Side-chain changes in a nanobody designed against a YCII-related domain

The target was a YCII-related domain-containing protein from Actinomycetes, and the sequence used may represent one domain of it. The site spanned a helix, neighbouring strands and acidic loops, with nonpolar side chains lying among charged ones.

Target sequence: MNHYLLIYGRREGRLLAQEEFRDGRAALRGRFAAEARYADDPDVEVVVLGSRSLEGLKKTHARYFASVQDIAASALR

Starting nanobody (VHH) sequence: QLQLVESGGGLVQAGGSMRLSCAASRNIINFDMGWHRQAPGKQRELVAKIRLVRTNYADSVKGRFTISRDNTKNTVYLQMNSLKVEDTAVYYCAARLVSGDELYWGQGTQVTVSS

Predicted complex (target, then binder):
């Protein structure tokens, strides 16, 4: 089980940062630090999600990874 | 750990421009980055920071300085235009993980603005 700290920009419509942790406590400490640091920005969302893999996480929480579709479209340029 | 090395400083006449670079020893996508400066006899002060995609500037440099980052090169820049004698200082690159509290500093680069 891995833990993913995701920092999502609502204005940007994409992830701004992504960090993987093996230790759930370390992930929660990271979430707390990031929440406090970006509390003054209402368009920044901080979450920690558990998943066996990043690919599994992308399937269950696709809204955070919409930029993958945008990246694929950009690659066809 | 993270190592930061500044470059691009030197002597410039007032009204001139200069670009500072800060090379990081590893990927910086998960770091907030900033530039600070310290003039002789003064405390180190924040000049500019880039938190994720959000930029902030000290009032004294707004409209003249621009911070930017290139995560593919692990590099942060400070473009300084319309330089004033008051901008003379040692400029330091700083970094902090988005998920942590530790602040990493470079060794500094001297910027001297002559009248």
């Amino acid at each position: 089980m891995n833990h993913y700290l995701l920092i999502y920009g609502r204005r940007e419509g994409r992830l701004l940062a992504q960090e993987e942790f093996r230790d759930g406590r370390a992930a929660l400490r990271g979430r707390f630090a990031a929440e406090a640091r970006y509390a003054d920005d209402p368009d920044v969302e901080v979450v920690v999600l558990g998943s066996r893999s990043l690919e599994g996480l992308k399937k269950t929480h696709a809204r955070y990874f919409a930029s993958v579709q945008d990246i694929a479209a950009s690659a066809l340029r | 750990q993270l190592q930061l090395v500044e470059s691009g400083g030197g002597l410039v006449q007032a009204g001139g421009s200069m670009r500072l670079s800060c090379a990081a020893s590893r990927n910086i996508i998960n770091f907030d980055m900033g530039w600070h400066r310290q003039a002789p006899g003064k405390q180190r002060e924040l000049v500019a920071k880039i938190r994720l995609v959000r930029t902030n500037y000290a009032d004294s440099v707004k409209g003249r300085f621009t911070i930017s980052r290139d995560n593919t090169k692990n590099t942060v820049y400070l473009q300084m235009n319309s330089l004033k004698v008051e901008d003379t200082a040692v400029y330091y690159c700083a970094a902090r993980l988005v998920s942590g509290d530790e602040l990493y500093w470079g060794q500094g680069t001297q910027v001297t603005v002559s009248s």

All structures were computer models, and the effects on binding were predicted from them rather than measured. Residues were numbered sequentially along each chain, without an antibody numbering scheme. Every change was made in the binder, and each mutant was built on and compared with the best design so far, called the reference.

In the starting model, binder L52 in CDR2 lay against target I7, L16, Y38 and V44, while binder R54 paired with target E12 and D41. CDR3 gathered around target R37, which formed hydrogen bonds to the backbone of binder L97, V98 and G100 and a salt bridge with binder D101. In CDR1, N30 hydrogen-bonded to the backbone of target Q18, and D32 to target Y38.

The R54Y change was predicted to hurt binding. The arginine had formed salt bridges with target E12 and D41, although it also lay near the positive target R11. The mutant could not be placed reliably on the target, plausibly because a neutral aromatic ring could not replace those charge pairs.

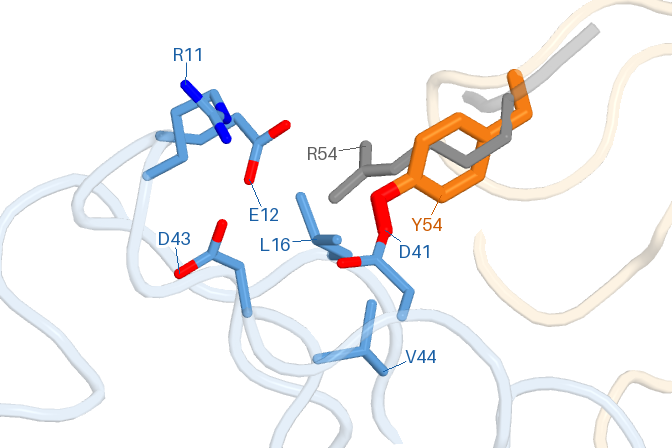
R54Y near target R11, E12, D41 and D43, with the old side chain in gray, the new one in orange and target residues in blue. Throughout, dashed lines are the polar contacts of just the one model drawn; some don't hold up in repeat predictions, and the text doesn't count them.

With S99R in place, predicted binding was much weaker than for the reference. In CDR3, the serine had hydrogen-bonded to target E19 and fitted against target G30 on the helix. No dependable binding mode emerged for the mutant. A glycine lets a partner approach a helix closely, so there was probably too little room for arginine.

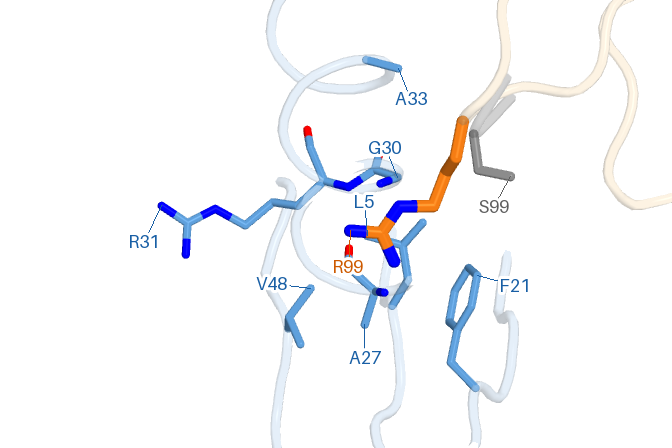
S99R laid onto the reference pose, near target F21, G30, R31 and A33.

When R51L was assessed, the binder outperformed the reference in the prediction. This CDR2 arginine had touched target Y38, hydrogen-bonded to the backbone of target R37 and paired with target D40. Leucine kept only the contact with Y38, while binder D32 gained a salt bridge to target R37. A compact nonpolar side chain may have suited the aromatic ring better, and it also removed a positive charge from the vicinity of R37. R51L was carried forward.

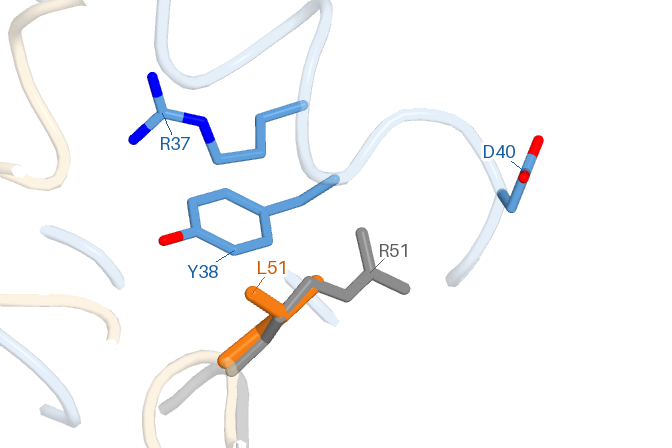
R51L beside target R37, Y38 and D40.

N30S+R54N+L97Q+D101P was likely a large setback for predicted binding. The original residues had supplied the hydrogen bond to target Q18, the salt bridges to target E12 and D41, and both backbone and charge contacts with target R37. The mutant's position was too uncertain to show which survived. Loss of charge pairing and a proline constraint on CDR3 were both possible causes.

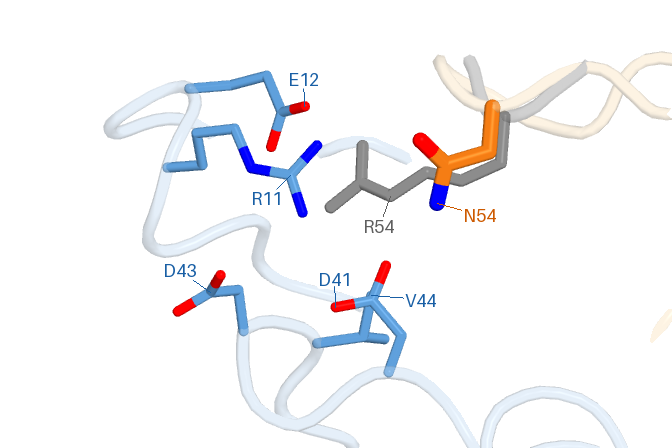
The R54N change of the combined mutant, laid onto the reference pose near target E12, D41 and D43.

The D32S+V53I+R96Y+G100Y changes were predicted to hurt binding severely. In the reference, binder D32 engaged target R37 and Y38, binder V53 rested on target E12 and L16, and binder R96 and G100 both met target R37. No reliable complex was obtained. Removing the acid while adding two aromatic rings may have disrupted the arrangement around R37, although the effects could not be separated.

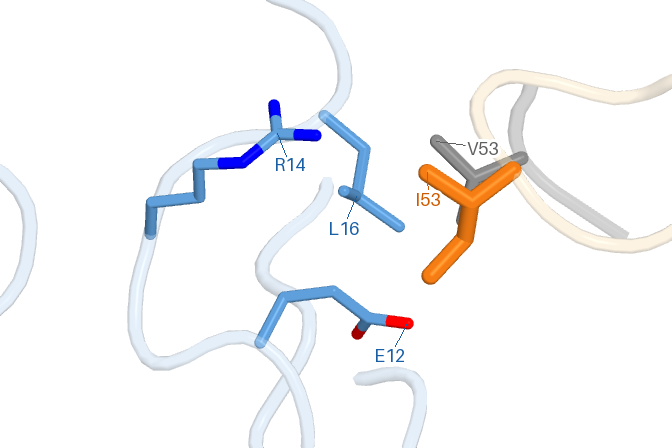
V53I superimposed on the reference pose, with target E12, R14 and L16.

With D32G+L51Q+V53L+R96K in place, computed binding was far weaker than for the reference, and the interface was poorly defined. Glycine removed the side chain that had engaged target R37 and Y38, and glutamine put a polar group where binder L51 had met that tyrosine. These seemed likelier causes than the more conservative V53L and R96K, but none was tested alone.

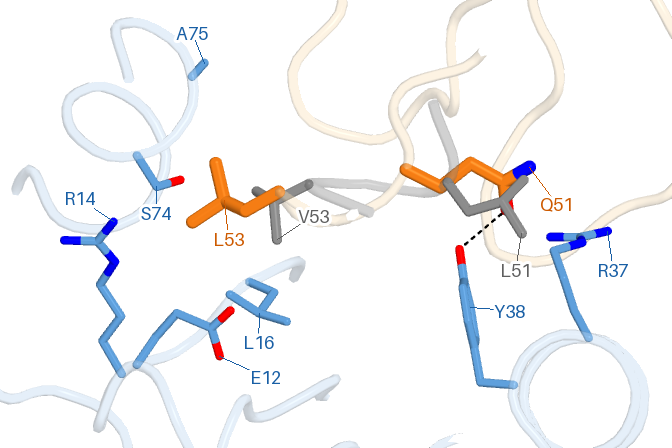
V53L and L51Q with target E12, R14, L16, R37 and Y38.

Assessed alone, R96Q gave a binder predicted to underperform the reference. Glutamine at this CDR3 position stayed against target R37 and removed a close approach of like charges, which might have been expected to help. However, binder D32 lost its salt bridge to target R37 and its packing with target Y38, and binder L52 lost contact with target I7. New contacts from binder L51, V53 and R54 to target L16, R14 and E12, respectively, apparently did not compensate.

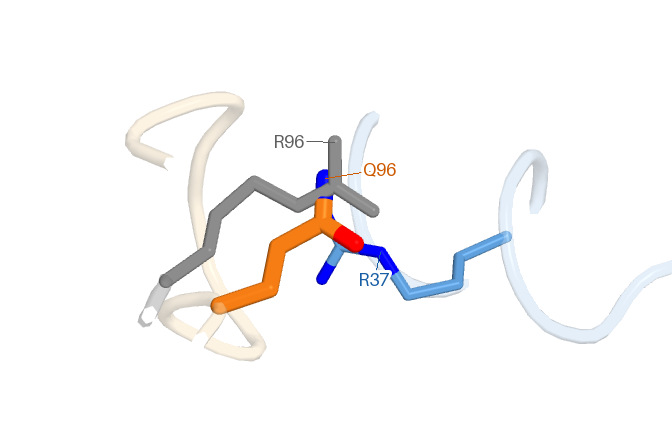
R96Q next to target R37.

L52V was likely a setback, according to the models. Leucine had reached target I7, L16 and Y38, whereas the shorter valine reached only L16. Binder D32 also lost its packing against target Y38, and binder L97 its backbone hydrogen bond to target R37. Valine, which branches close to the backbone, appeared to fit this nonpolar patch less well and to loosen nearby contacts.

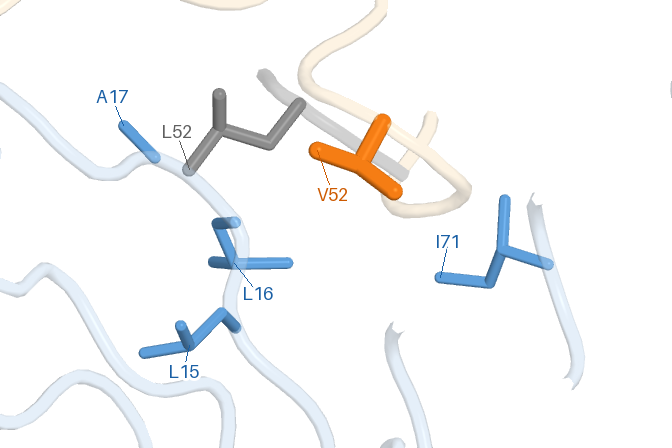
L52V near target L15, L16 and A17, with the previous binder laid onto the new pose.

The R54N change on its own was predicted to hurt binding greatly. Asparagine is short and uncharged, so it could not reproduce the salt bridges to target E12 and D41, and the mutant had no well-defined placement. Together with R54Y, this suggested that the acidic loops favored a long, positive side chain. R54N could also have been enough to account for the earlier combined mutant that contained it.

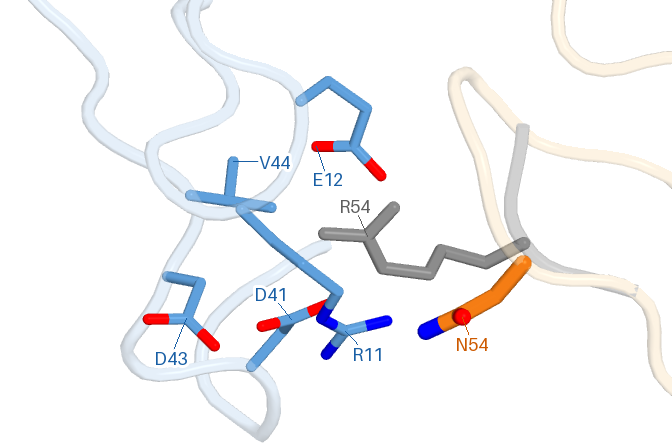
R54N laid onto the reference pose, among target R11, E12, D41, D43 and V44.

With L97E in place, modelled binding was much weaker than for the reference. This CDR3 leucine had bonded to target R37 through its backbone, which did not explain such sensitivity to the side chain, and the mutant's contacts could not be assigned. Repulsion between the new carboxylate and nearby target E19 was a reasonable inference.

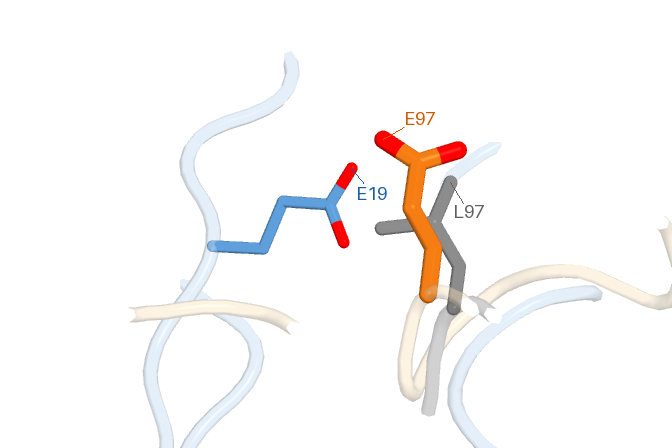
L97E beside target E19.

When S99K was assessed, the binder was predicted to fall far short of the reference. Lysine replaced the small residue that had met target E19 and G30, and no trustworthy complex resulted. As with arginine, the chance to pair with E19 brought no benefit, again suggesting that space was limiting beside the helix.

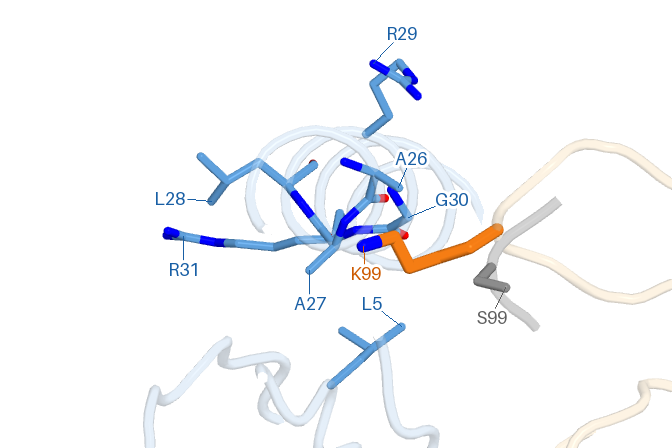
S99K superimposed on the reference pose, near target L5, A27, R29 and G30.

L52Y+R96Q+V98T+S99Q was likely a major setback for computed binding. Binder L52 and V98 had both contacted target I7 and Y38, and the changes made the first bulkier and the second more polar. Glutamine also enlarged binder position 99 beside target G30. Any of these could have disturbed the fit, and R96Q had already been unfavorable alone, but the model was too uncertain to distinguish among them.

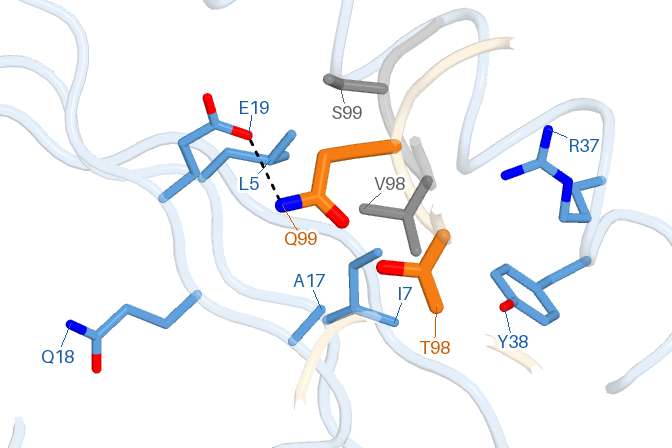
S99Q and V98T with target I7, A17, E19, R37 and Y38.

The D32Y+L52Y+V53K+R54D changes were predicted to hurt binding badly, and left the binder's orientation unresolved. Aspartate reversed the charge facing target E12 and D41, probably turning attraction into repulsion. The tyrosines may also have crowded target Y38, while lysine placed a charge where valine had touched target E12 and L16. Their individual contributions were unknown.

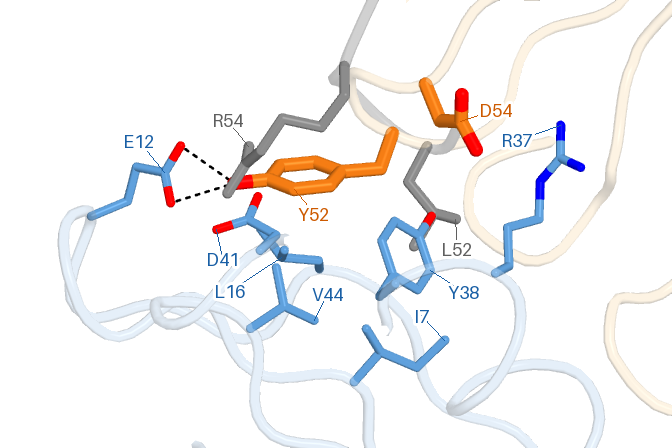
L52Y and R54D with target I7, E12, L16, Y38 and D41.

With G100Y in place, predicted binding was about the same as for the reference. Tyrosine kept the backbone hydrogen bond from this CDR3 position to target R37, although binder V98 lost its own. The position thus seemed to tolerate a large ring without profiting from it, and the change was not retained.

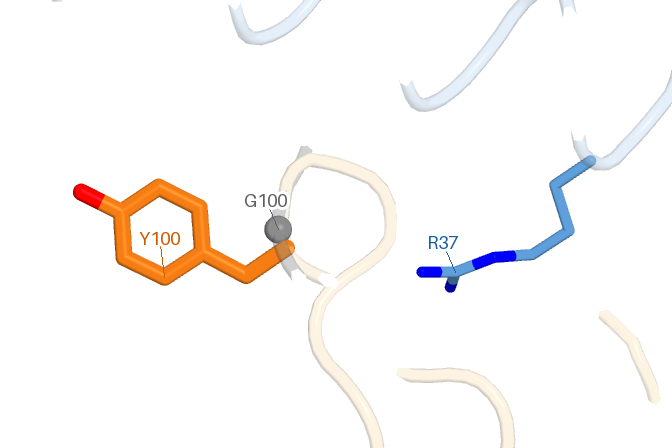
G100Y next to target R37.

On assessment, the L97N mutant was predicted to underperform the reference. The backbone hydrogen bond to target R37 persisted, and the only contact lost was the packing of binder D32 against target Y38. The contacts at position 97 itself did not explain the result.

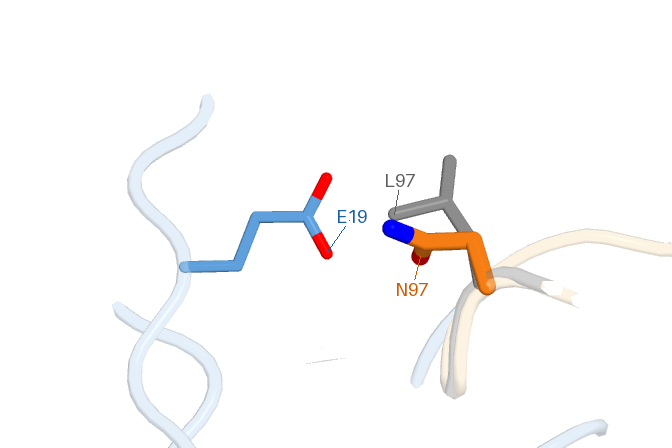
L97N beside target E19.

D32E+L52G+R54K+R96Q was likely an improvement in predicted binding. Binder K54 kept the salt bridges to target E12 and D41, added one to target D43, and lay along target E12, L16 and V44 without the close approach to target R11. Binder G52 gave up the leucine's nonpolar contacts but formed a backbone-to-backbone hydrogen bond with target L16, which binder L51 now touched in place of binder V53. Removing the side chain at position 52 may have let CDR2 settle against the strand and opened room for lysine.

In the same mutant, binder E32 kept the hydrogen bond and packing with target Y38, and binder Q96 hydrogen-bonded to target R37, although binder positions 32 and 101 lost their salt bridges to that arginine. Because R96Q had been unfavorable alone, its effect either depended on the other changes or was outweighed by them. No single change could be credited, and all four were carried forward.

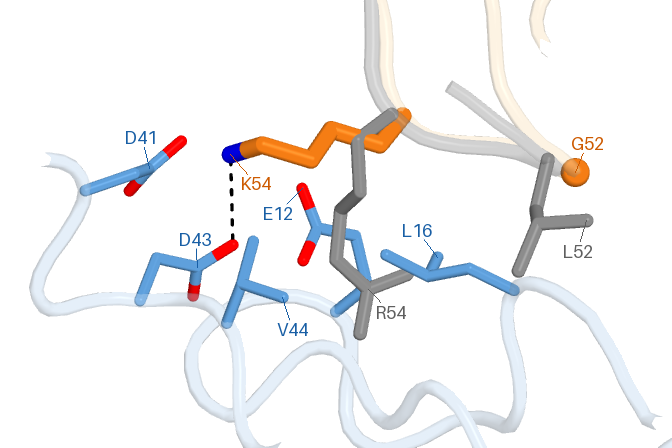
R54K and L52G with target E12, L16, D41, D43 and V44, the previous binder laid onto the new pose.

The L97Y change was predicted to help binding. Tyrosine preserved the backbone hydrogen bond to target R37 and also reached target E19, lying against it and hydrogen-bonding to it. This apparently outweighed the loss of the bond between binder N30 and the backbone of target Q18. A long, neutral hydrogen-bond donor may have suited E19 where leucine offered no polar group, asparagine was too short and glutamate carried a like charge. L97Y was carried forward.

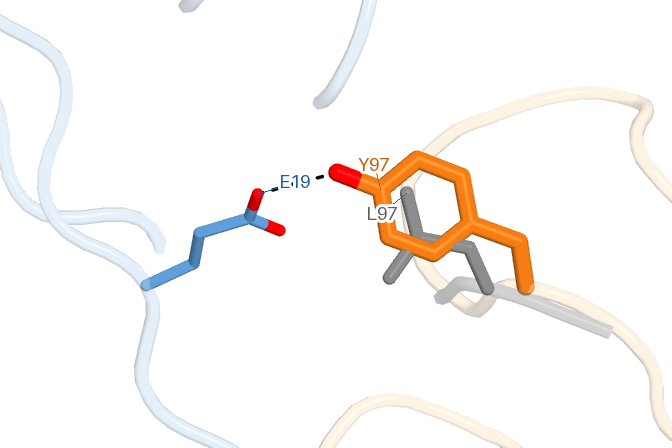
L97Y beside target E19.

With N30V+K54H+V98W+S99D in place, binding was expected to be far weaker than for the reference, and no clear binding mode was found. Binder N30 had only grazed the target, so the other changes were the likelier causes. Histidine, shorter and mostly neutral, was a poor substitute for lysine among target E12, D41 and D43. Tryptophan may have crowded target I7, and aspartate may have repelled target E19.

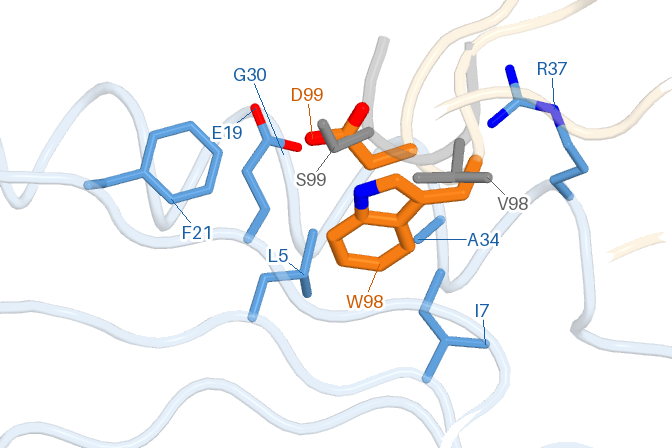
V98W and S99D laid onto the reference pose, near target I7, E19, G30 and R37.

When L51Y was assessed, the binder was predicted to underperform the reference by a wide margin. Leucine had fitted against target L16 and Y38, whereas the tyrosine mutant could not be positioned with any certainty. The space there probably accommodated a compact aliphatic group more readily than a long, rigid ring.

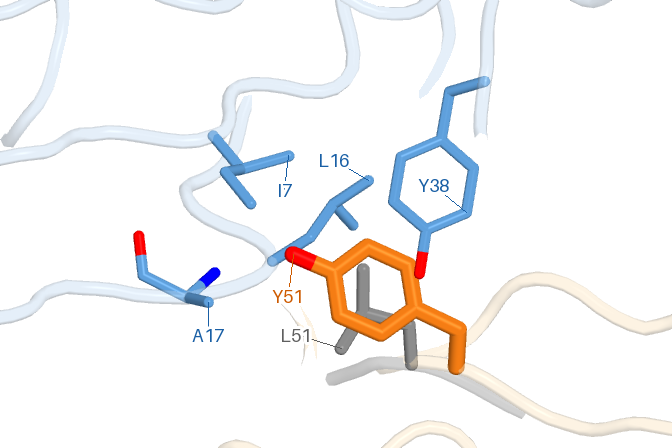
L51Y among target I7, L16, A17 and Y38.

The best design overall carried D32E+R51L+L52G+R54K+R96Q+L97Y. Its interface was modelled with confidence, and it was predicted to bind far better than the starting nanobody.

Final sequence: QLQLVESGGGLVQAGGSMRLSCAASRNIINFEMGWHRQAPGKQRELVAKILGVKTNYADSVKGRFTISRDNTKNTVYLQMNSLKVEDTAVYYCAAQYVSGDELYWGQGTQVTVSS

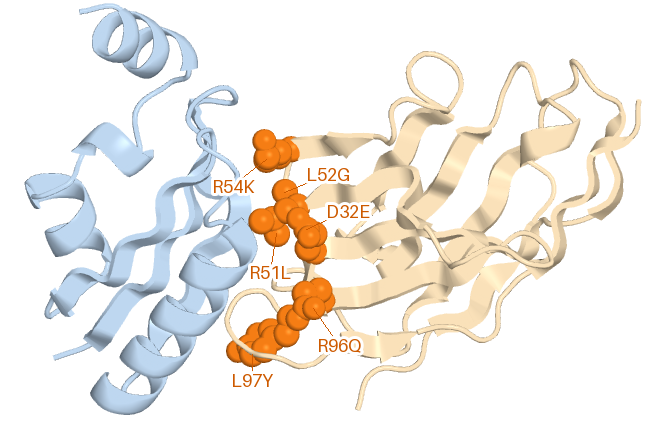
The whole final complex, with the target in pale blue, the binder in pale orange and side chains that differ from the start as orange spheres.

Taken together, the predictions favored a long, positive side chain at binder position 54, where lysine reached target E12, D41 and D43, and a moderately sized nonpolar one at position 51, where leucine met target L16 and Y38. The best design also placed an acid at binder position 32, hydrogen-bonded to target Y38. This glutamate, glycine at 52, lysine at 54 and glutamine at 96 were supported only as a set. In CDR3, the models favored backbone hydrogen bonds from positions 97, 98 and 100 to target R37, with valine at 98 against target I7. Target E19 was best served by neutral hydroxyl groups, from tyrosine at binder position 97 and a small serine at 99.

The predictions argued against a neutral residue at binder position 54 and, from a combined mutant only, an acidic one. They also disfavored long basic residues at 99, glutamate or asparagine at 97, tyrosine at 51, and either L52V or R96Q made alone.